# Single replacements in a nanobody against a phage protein

Target, a phage protein: MILRRDSELIAAHLQMLRAMRGRSVSAGWYSTARYPDKAGGSVGIQVARIARLNEYGGTIDHPGGTRYIRDAIVRGRFVGVRFVRNDFPGETEVTKPHRITIPARPFMRYAWNLFSADRAAIQNRIAMRLARGQITPDQALAQIGLALEGYIARSIRTGPWVANSASTVRRKGFNRPLVDTAHMLQSISSRVT

Starting nanobody (numbered sequentially, not by an antibody scheme): EVQLVESGGGVVQPGGSLRLSCAASGFTFDIASMYWYRQAAGIERELIARIIGGDYTAYVDSVKGRFTISRDNSENTMYLQMNSLRAEDTGLYYCAARTAKSLRYYGGEPDYWGQGTLVTVSS

Backbone model:
Amino acid sequence: MILRRDSELIAAHLQMLRAMRGRSVSAGWYSTARYPDKAGGSVGIQVARIARLNEYGGTIDHPGGTRYIRDAIVRGRFVGVRFVRNDFPGETEVTKPHRITIPARPFMRYAWNLFSADRAAIQNRIAMRLARGQITPDQALAQIGLALEGYIARSIRTGPWVANSASTVRRKGFNRPLVDTAHMLQSISSRVT
Amino acid sequence: EVQLVESGGGVVQPGGSLRLSCAASGFTFDIASMYWYRQAAGIERELIARIIGGDYTAYVDSVKGRFTISRDNSENTMYLQMNSLRAEDTGLYYCAARTAKSLRYYGGEPDYWGQGTLVTVSS
Repeated sequence: MILRRDSELIAAHLQMLRAMRGRSVSAGWYSTARYPDKAGGSVGIQVARIARLNEYGGTIDHPGGTRYIRDAIVRGRFVGVRFVRNDFPGETEVTKPHRITIPARPFMRYAWNLFSADRAAIQNRIAMRLARGQITPDQALAQIGLALEGYIARSIRTGPWVANSASTVRRKGFNRPLVDTAHMLQSISSRVT
Repeated sequence: EVQLVESGGGVVQPGGSLRLSCAASGFTFDIASMYWYRQAAGIERELIARIIGGDYTAYVDSVKGRFTISRDNSENTMYLQMNSLRAEDTGLYYCAARTAKSLRYYGGEPDYWGQGTLVTVSS
């Protein structure tokens, strides 16, 4: 059974394939996206480096510098080490260089899985707009990028690494959120090359 | 052509509620990122809420828990429900969109803007 709708859809996909020839669409964080600088003029860390560390996991060598009180007493109880904020008025010690291990949280791969489930519907809509002259080839590719940004945001927000409510955490016994997600969500972008 | 038309602004007492609407046309609405900005007198325009990919919503701290952004893809309309309004919420509220009809590659900046709707919170 051959319908006029099927012919139009086939032609739209051929136009889409031609638009993609020698081109690629990517979404994520490019080298220009950085966390805000700290007071004192140090350059912010690239968001892409933090995203990669969360995606694959890894070990980092932390230079230390976090202030603490070694033998703290709080409300008459010995609590040992207590980390304090930078403006704490008393004497503090500072952590030594040490190693931090971060488990893998593959939110980009999860985002791809979410996108792949909807890919045909998304690509069909964009391809038909291209075929009908409603958008240019570059705009069609940019709209795929915009969709991918949305799936990355969904993955960060709804994946198995999302922090649960305090009552849910007590019931489940864990809460392992992605590191520093607010700025990651604010800085997602996409690129056509 | 891309159009974003805000409505629903007005005068309301502190503690009151308003619902803003943004009617959109000229782009693929369901994949666009949509934004609400506000501008108080003498201050730069600030992002207060957004929807990325139709699913993810984000808010600045000053409006979290009071404002809710939503969208209806069948009506090509975005909404901002504003509850527990305060005097400092007074300002011009803009709808904006990232439609990918502008070919900007960096950041999640809007490429189209509405003209704004005025919200005044006063006793």

All structures and binding outcomes described here were computed, and none was measured in an assay.

## Trial 1: p.Asp55Glu

With p.Asp55Glu in the binder's CDR2, predicted binding improved. Neither aspartate nor the longer glutamate held a steady contact with the target, so direct contacts did not explain the gain. The effect may have been indirect, since binder Ile52 now packed against target Leu185, and binder Tyr106 against target Arg191. This variant became the parent sequence, on which the next trial was built.

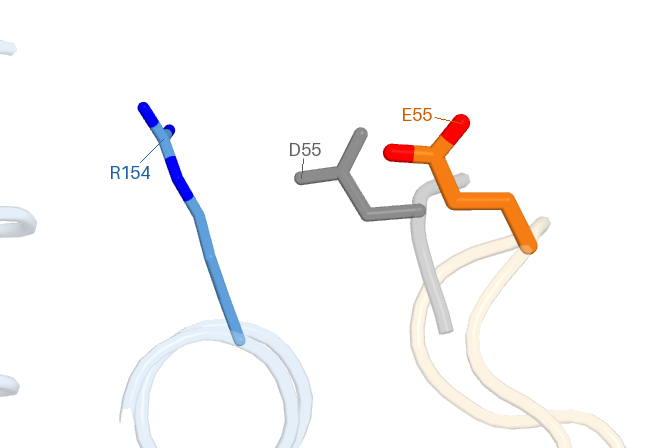
Close-up of p.Asp55Glu, with the old side chain in gray, the new one in orange and target Arg154 in blue. In every panel, a dashed line is a polar contact in that particular model; the text follows the consensus of the predictions, so the two can differ.

## Trial 2: p.Gly107Ala

The CDR3 replacement p.Gly107Ala made predicted binding weaker. Glycine had grazed target Thr32, Ser187 and Ser189, whereas alanine found no lasting partner. Glycine allows backbone angles that other residues disfavor, so even an added methyl group may have disturbed the loop. The parent sequence was kept.

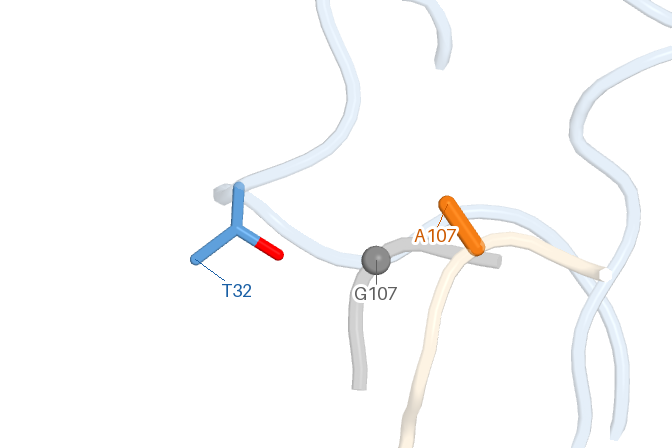
The p.Gly107Ala replacement, shown with target Thr32.

## Trial 3: p.Gly108Arg

The computed binding call for p.Gly108Arg was a large loss. This CDR3 glycine had lightly touched target Ser187, Ile188 and Ser189, and with arginine the binder could not be placed reliably on the target. A long side chain probably lacked room here or changed the loop's shape. The replacement was dropped.

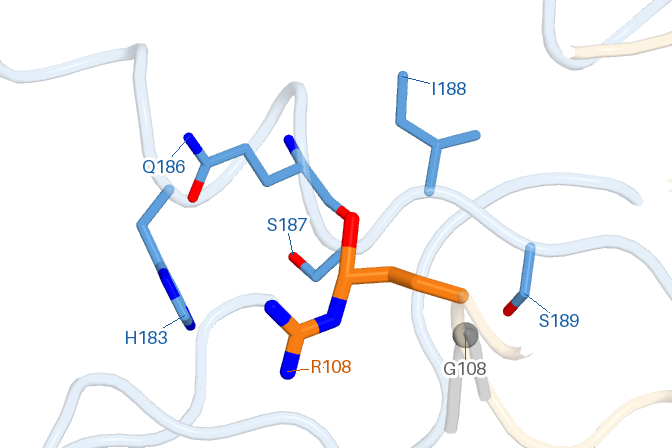
The p.Gly108Arg replacement with target His183, Gln186, Ser187, Ile188 and Ser189.

## Trial 4: p.Thr99Ile

In the modelled complex, p.Thr99Ile was an affinity-reducing change. Threonine in CDR3 had brushed target Leu146, but the more hydrophobic isoleucine made no stable contact. Binder Asp30 gained a salt bridge to target Arg129, and binder Tyr56 settled against target Gly150, while binder Ala100 lost its packing on target Gln143. New contacts elsewhere were thus no guarantee of a better design, and the parent sequence stayed.

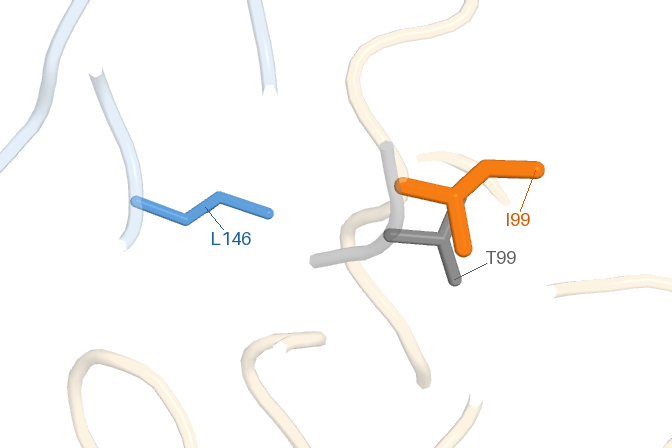
The p.Thr99Ile replacement, shown with target Leu146.

## Trial 5: p.Ala58Ser

The binder bearing p.Ala58Ser fell far behind the parent sequence in predicted binding. Alanine in CDR2 had rested against target Leu185 and Gln186, and the serine variant gave no dependable binding arrangement. A hydroxyl is costly to bury without a hydrogen-bond partner, which may explain why it fared poorly beside a leucine. Serine was not carried forward.

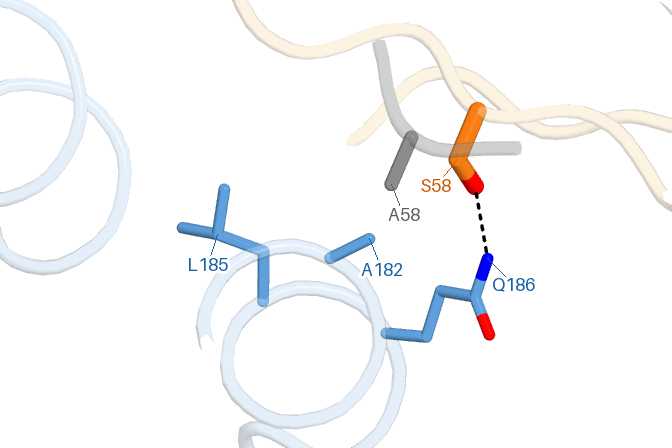
The p.Ala58Ser replacement with target Ala182, Leu185 and Gln186.

## Trial 6: p.Gly108Trp

With p.Gly108Trp, predicted binding weakened sharply. Glycine had skimmed target residues 187 to 189, but tryptophan left the binder's placement uncertain. A charged and an aromatic side chain had now both done badly at this CDR3 position, suggesting that bulk or the loss of glycine's flexibility was the shared problem. Gly108 was retained.

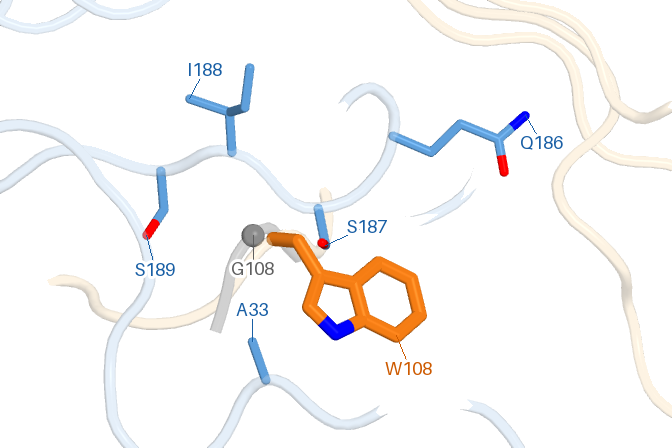
The p.Gly108Trp replacement with target Ala33, Gln186, Ser187, Ile188 and Ser189.

## Trial 7: p.Tyr56Ser

The CDR2 replacement p.Tyr56Ser made predicted binding stronger. Tyrosine had lain against Ala153, Arg154 and Arg157 on a target helix. Serine kept the packing on Ala153 and formed a hydrogen bond to Arg157, although binder Thr57 lost its backbone hydrogen bond to that arginine. In CDR3, Tyr105 took over from Tyr106 in packing against target Arg191.

A compact polar side chain may have suited this arginine-bearing surface better than a large ring. The variant, now carrying Glu55 and Ser56, became the parent sequence.

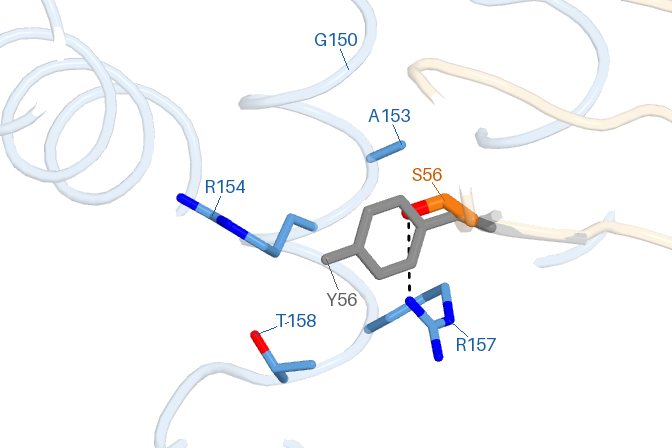
The p.Tyr56Ser replacement with target Gly150, Ala153, Arg154, Arg157 and Thr158.

## Trial 8: p.Ala58Ile

The computed binding call for p.Ala58Ile was a gain. Isoleucine met the same target residues as alanine, Leu185 and Gln186, but offered more nonpolar surface. Together with the serine result, this suggested that the site rewarded hydrophobic packing.

Other contacts shifted too. Binder Arg50 gave up its packing on target Gln186 and its hydrogen bonds to the backbone of target Leu185 and Ile188. Binder Arg98 now bonded to the Ile188 backbone, and binder Leu103 gained packing and a backbone-to-backbone hydrogen bond with target Val192. Some of the benefit may therefore have arisen in CDR3. Ile58 joined the parent sequence.

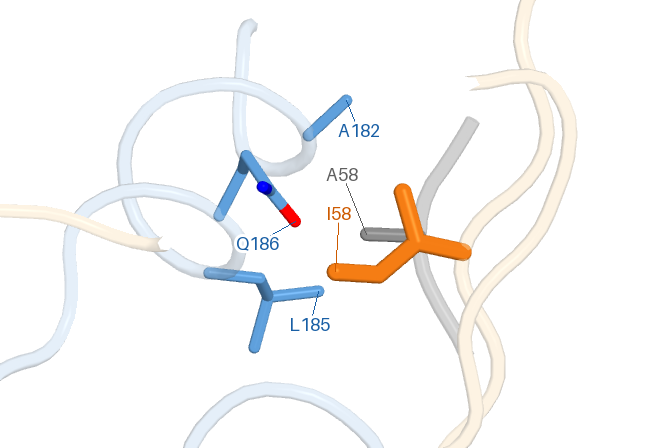
The p.Ala58Ile replacement with target Ala182, Leu185 and Gln186.

## Trial 9: p.Arg104Lys

For the binder in complex with the target, p.Arg104Lys was predicted to reduce affinity. The CDR3 arginine had packed against target Arg191 despite their like charges, while lysine held no steady contact. Flat guanidinium groups can stack on each other, an option that lysine lacks and that may have mattered here. Binder Arg98 also lost its bond to target Ile188, and binder Leu103 parted from target Val192. The parent sequence was unchanged.

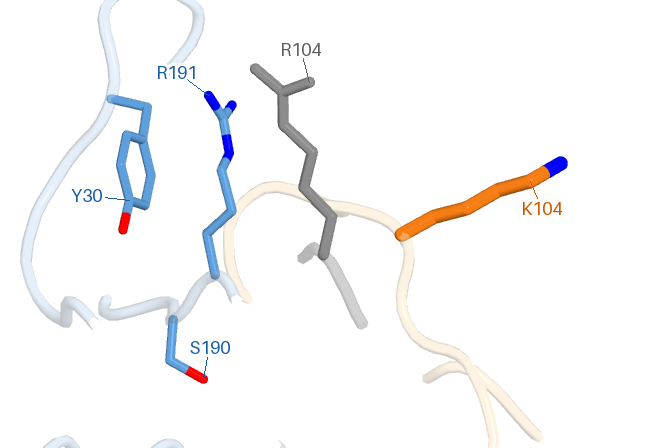
The p.Arg104Lys replacement with target Tyr30, Ser190 and Arg191.

## Trial 10: p.Leu103Asp

The binder bearing p.Leu103Asp was predicted to underperform the parent sequence by a wide margin. Leucine in CDR3 had packed against target Asp138 and Val192 and paired with the Val192 backbone. Aspartate kept none of this, probably because it lacked leucine's nonpolar surface, and repulsion from Asp138 may have added to the cost. The losses spread: binder Ile58, Arg98 and Ala100 lost contacts with target Gln186, Ile188 and Leu146, respectively. Leucine stayed.

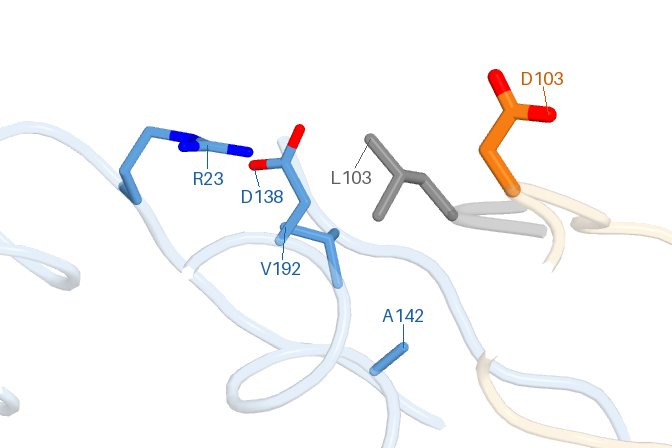
The p.Leu103Asp replacement with target Arg23, Asp138, Ala142 and Val192.

## Trial 11: p.Tyr105Asn

With p.Tyr105Asn, modelled binding weakened. The CDR3 tyrosine had leaned on target Ser189 while its backbone hydrogen-bonded to Ser189 and to the backbone of Ser190. Asparagine packed against target Arg191 instead. Binder Ile52 gained contact with target Leu185, but the links from binder Arg98 to target Ile188 and from binder Leu103 to target Val192 disappeared. The ring may have helped to hold the loop's backbone along the target strand. The replacement was set aside.

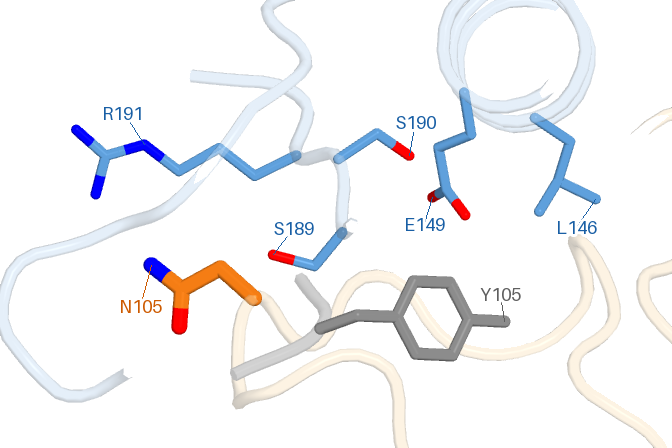
The p.Tyr105Asn replacement with target Leu146, Glu149, Ser189, Ser190 and Arg191.

## Trial 12: p.Arg50Leu

The CDR2 replacement p.Arg50Leu made computed binding weaker. Arginine had formed a salt bridge with target Glu149 and hydrogen bonds to the side chain and backbone of target Gln186. Leucine, whose side chain can form neither, only grazed Gln186, which likely accounted for much of the loss. Binder Arg98 also let go of target Leu146 and Ile188, and binder Leu103 lost its backbone bond to target Val192. Arg50 was kept.

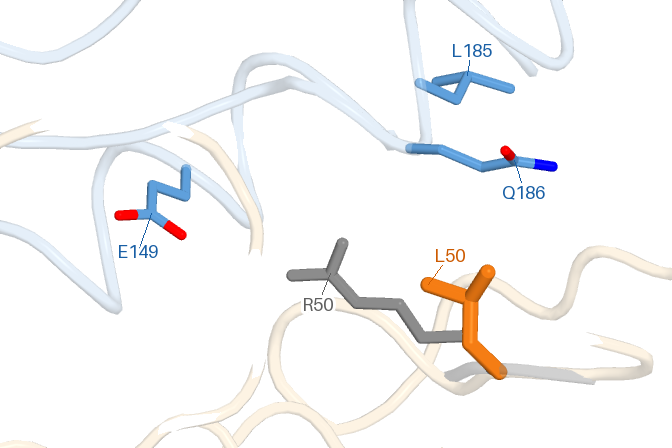
The p.Arg50Leu replacement with target Glu149, Leu185 and Gln186.

## Trial 13: p.Ala100Ser

The predicted binding call for p.Ala100Ser was a loss. Alanine in CDR3 had nestled against Ala142, Gln143 and Leu146 on a target helix. Serine kept the first two, reached target Gln139 and added a hydrogen bond to Gln143, but no longer packed on Leu146. Binder Arg98 lost its contacts with target Leu146 and Ile188, and binder Leu103 its backbone bond to target Val192. The new hydrogen bond apparently did not repay these losses, and the parent sequence stood.

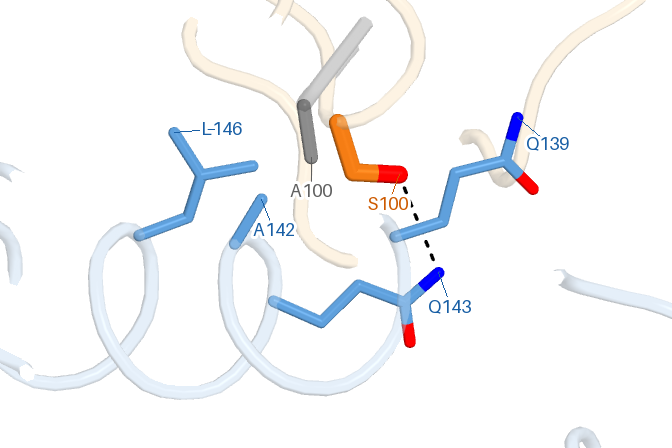
The p.Ala100Ser replacement with target Gln139, Ala142, Gln143 and Leu146.

## Trial 14: p.Leu103Lys

In the modelled complex, p.Leu103Lys was a strongly affinity-reducing change. Lysine still packed against target Asp138 and added a salt bridge to it, but gave up leucine's packing and backbone pairing with target Val192. Binder Arg104 lost its packing on target Arg191, binder Tyr105 lost its backbone bond to target Ser190, and binder Arg50 replaced Arg98 at the backbone of target Ile188.

Both charges had now fared very poorly at position 103, suggesting that a nonpolar fit against Val192 mattered more than complementing Asp138. Lysine was not adopted.

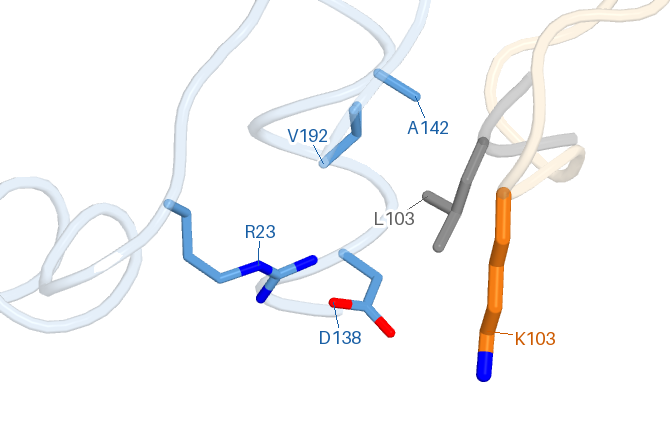
The p.Leu103Lys replacement with target Arg23, Asp138, Ala142 and Val192.

## Trial 15: p.Arg98Leu

The binder bearing p.Arg98Leu greatly underperformed the parent sequence in predicted binding. This CDR3 arginine had combined packing on target Leu146, a salt bridge with target Glu149 and a hydrogen bond to the backbone of target Ile188. With leucine, no trustworthy model of the complex emerged. Its side chain could supply neither polar interaction, so the replacement probably removed an anchor. The parent sequence was retained.

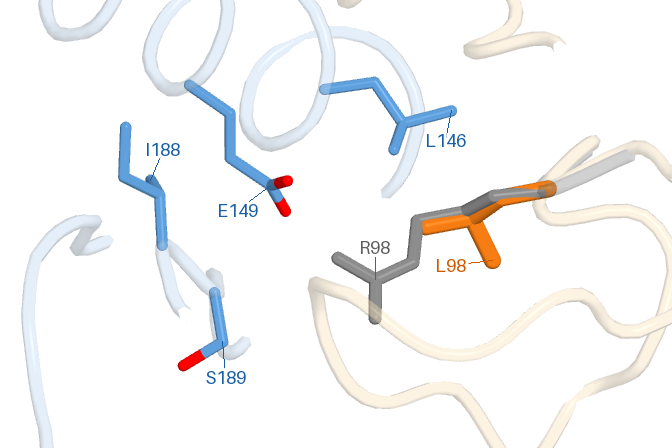
The p.Arg98Leu replacement with target Leu146, Glu149, Ile188 and Ser189.

## The final design: p.Asp55Glu/p.Tyr56Ser/p.Ala58Ile

The best design of the series carried p.Asp55Glu/p.Tyr56Ser/p.Ala58Ile, all in CDR2. It ranked far above the starting nanobody in predicted binding, although its interface was modelled with only moderate confidence.

Final sequence: EVQLVESGGGVVQPGGSLRLSCAASGFTFDIASMYWYRQAAGIERELIARIIGGESTIYVDSVKGRFTISRDNSENTMYLQMNSLRAEDTGLYYCAARTAKSLRYYGGEPDYWGQGTLVTVSS

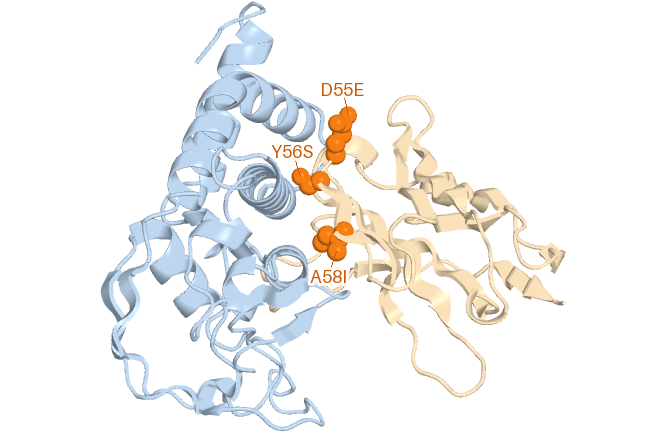
The whole final complex, with the target in pale blue, the binder in pale orange and the side chains changed by p.Asp55Glu/p.Tyr56Ser/p.Ala58Ile as orange spheres.

## What this target wants from a binder

The predictions favored arginines at binder positions 50 and 98, both paired with target Glu149. They also favored a CDR3 lying along target residues 189 to 192, with a nonpolar leucine at 103, arginine at 104 and an aromatic tyrosine at 105. Small residues were preferred nearby: alanine at 100 against the target helix, and glycine at 107 and 108.

In CDR2, the predictions favored a larger hydrophobic side chain at 58, against target Leu185 and Gln186, and a small polar one at 56, which in the final model touched target Ala153 and bonded to the backbone of target Arg154. Glutamate was preferred at 55 without a direct contact to explain it. Binder Thr28, Asp30 and Ile31 together met target Arg129, Gln143 and Leu146, and framework Leu47 met target Gln186, but these positions were not varied.

The replacements to avoid, by these predictions, were above all bulk at 108, either charge at 103, serine at 58 and leucine at 98. Leucine at 50, isoleucine at 99, serine at 100, lysine at 104, asparagine at 105 and alanine at 107 were also disfavored. An added hydrogen bond or salt bridge did not improve predicted binding when CDR3 lost backbone pairing with the target strand.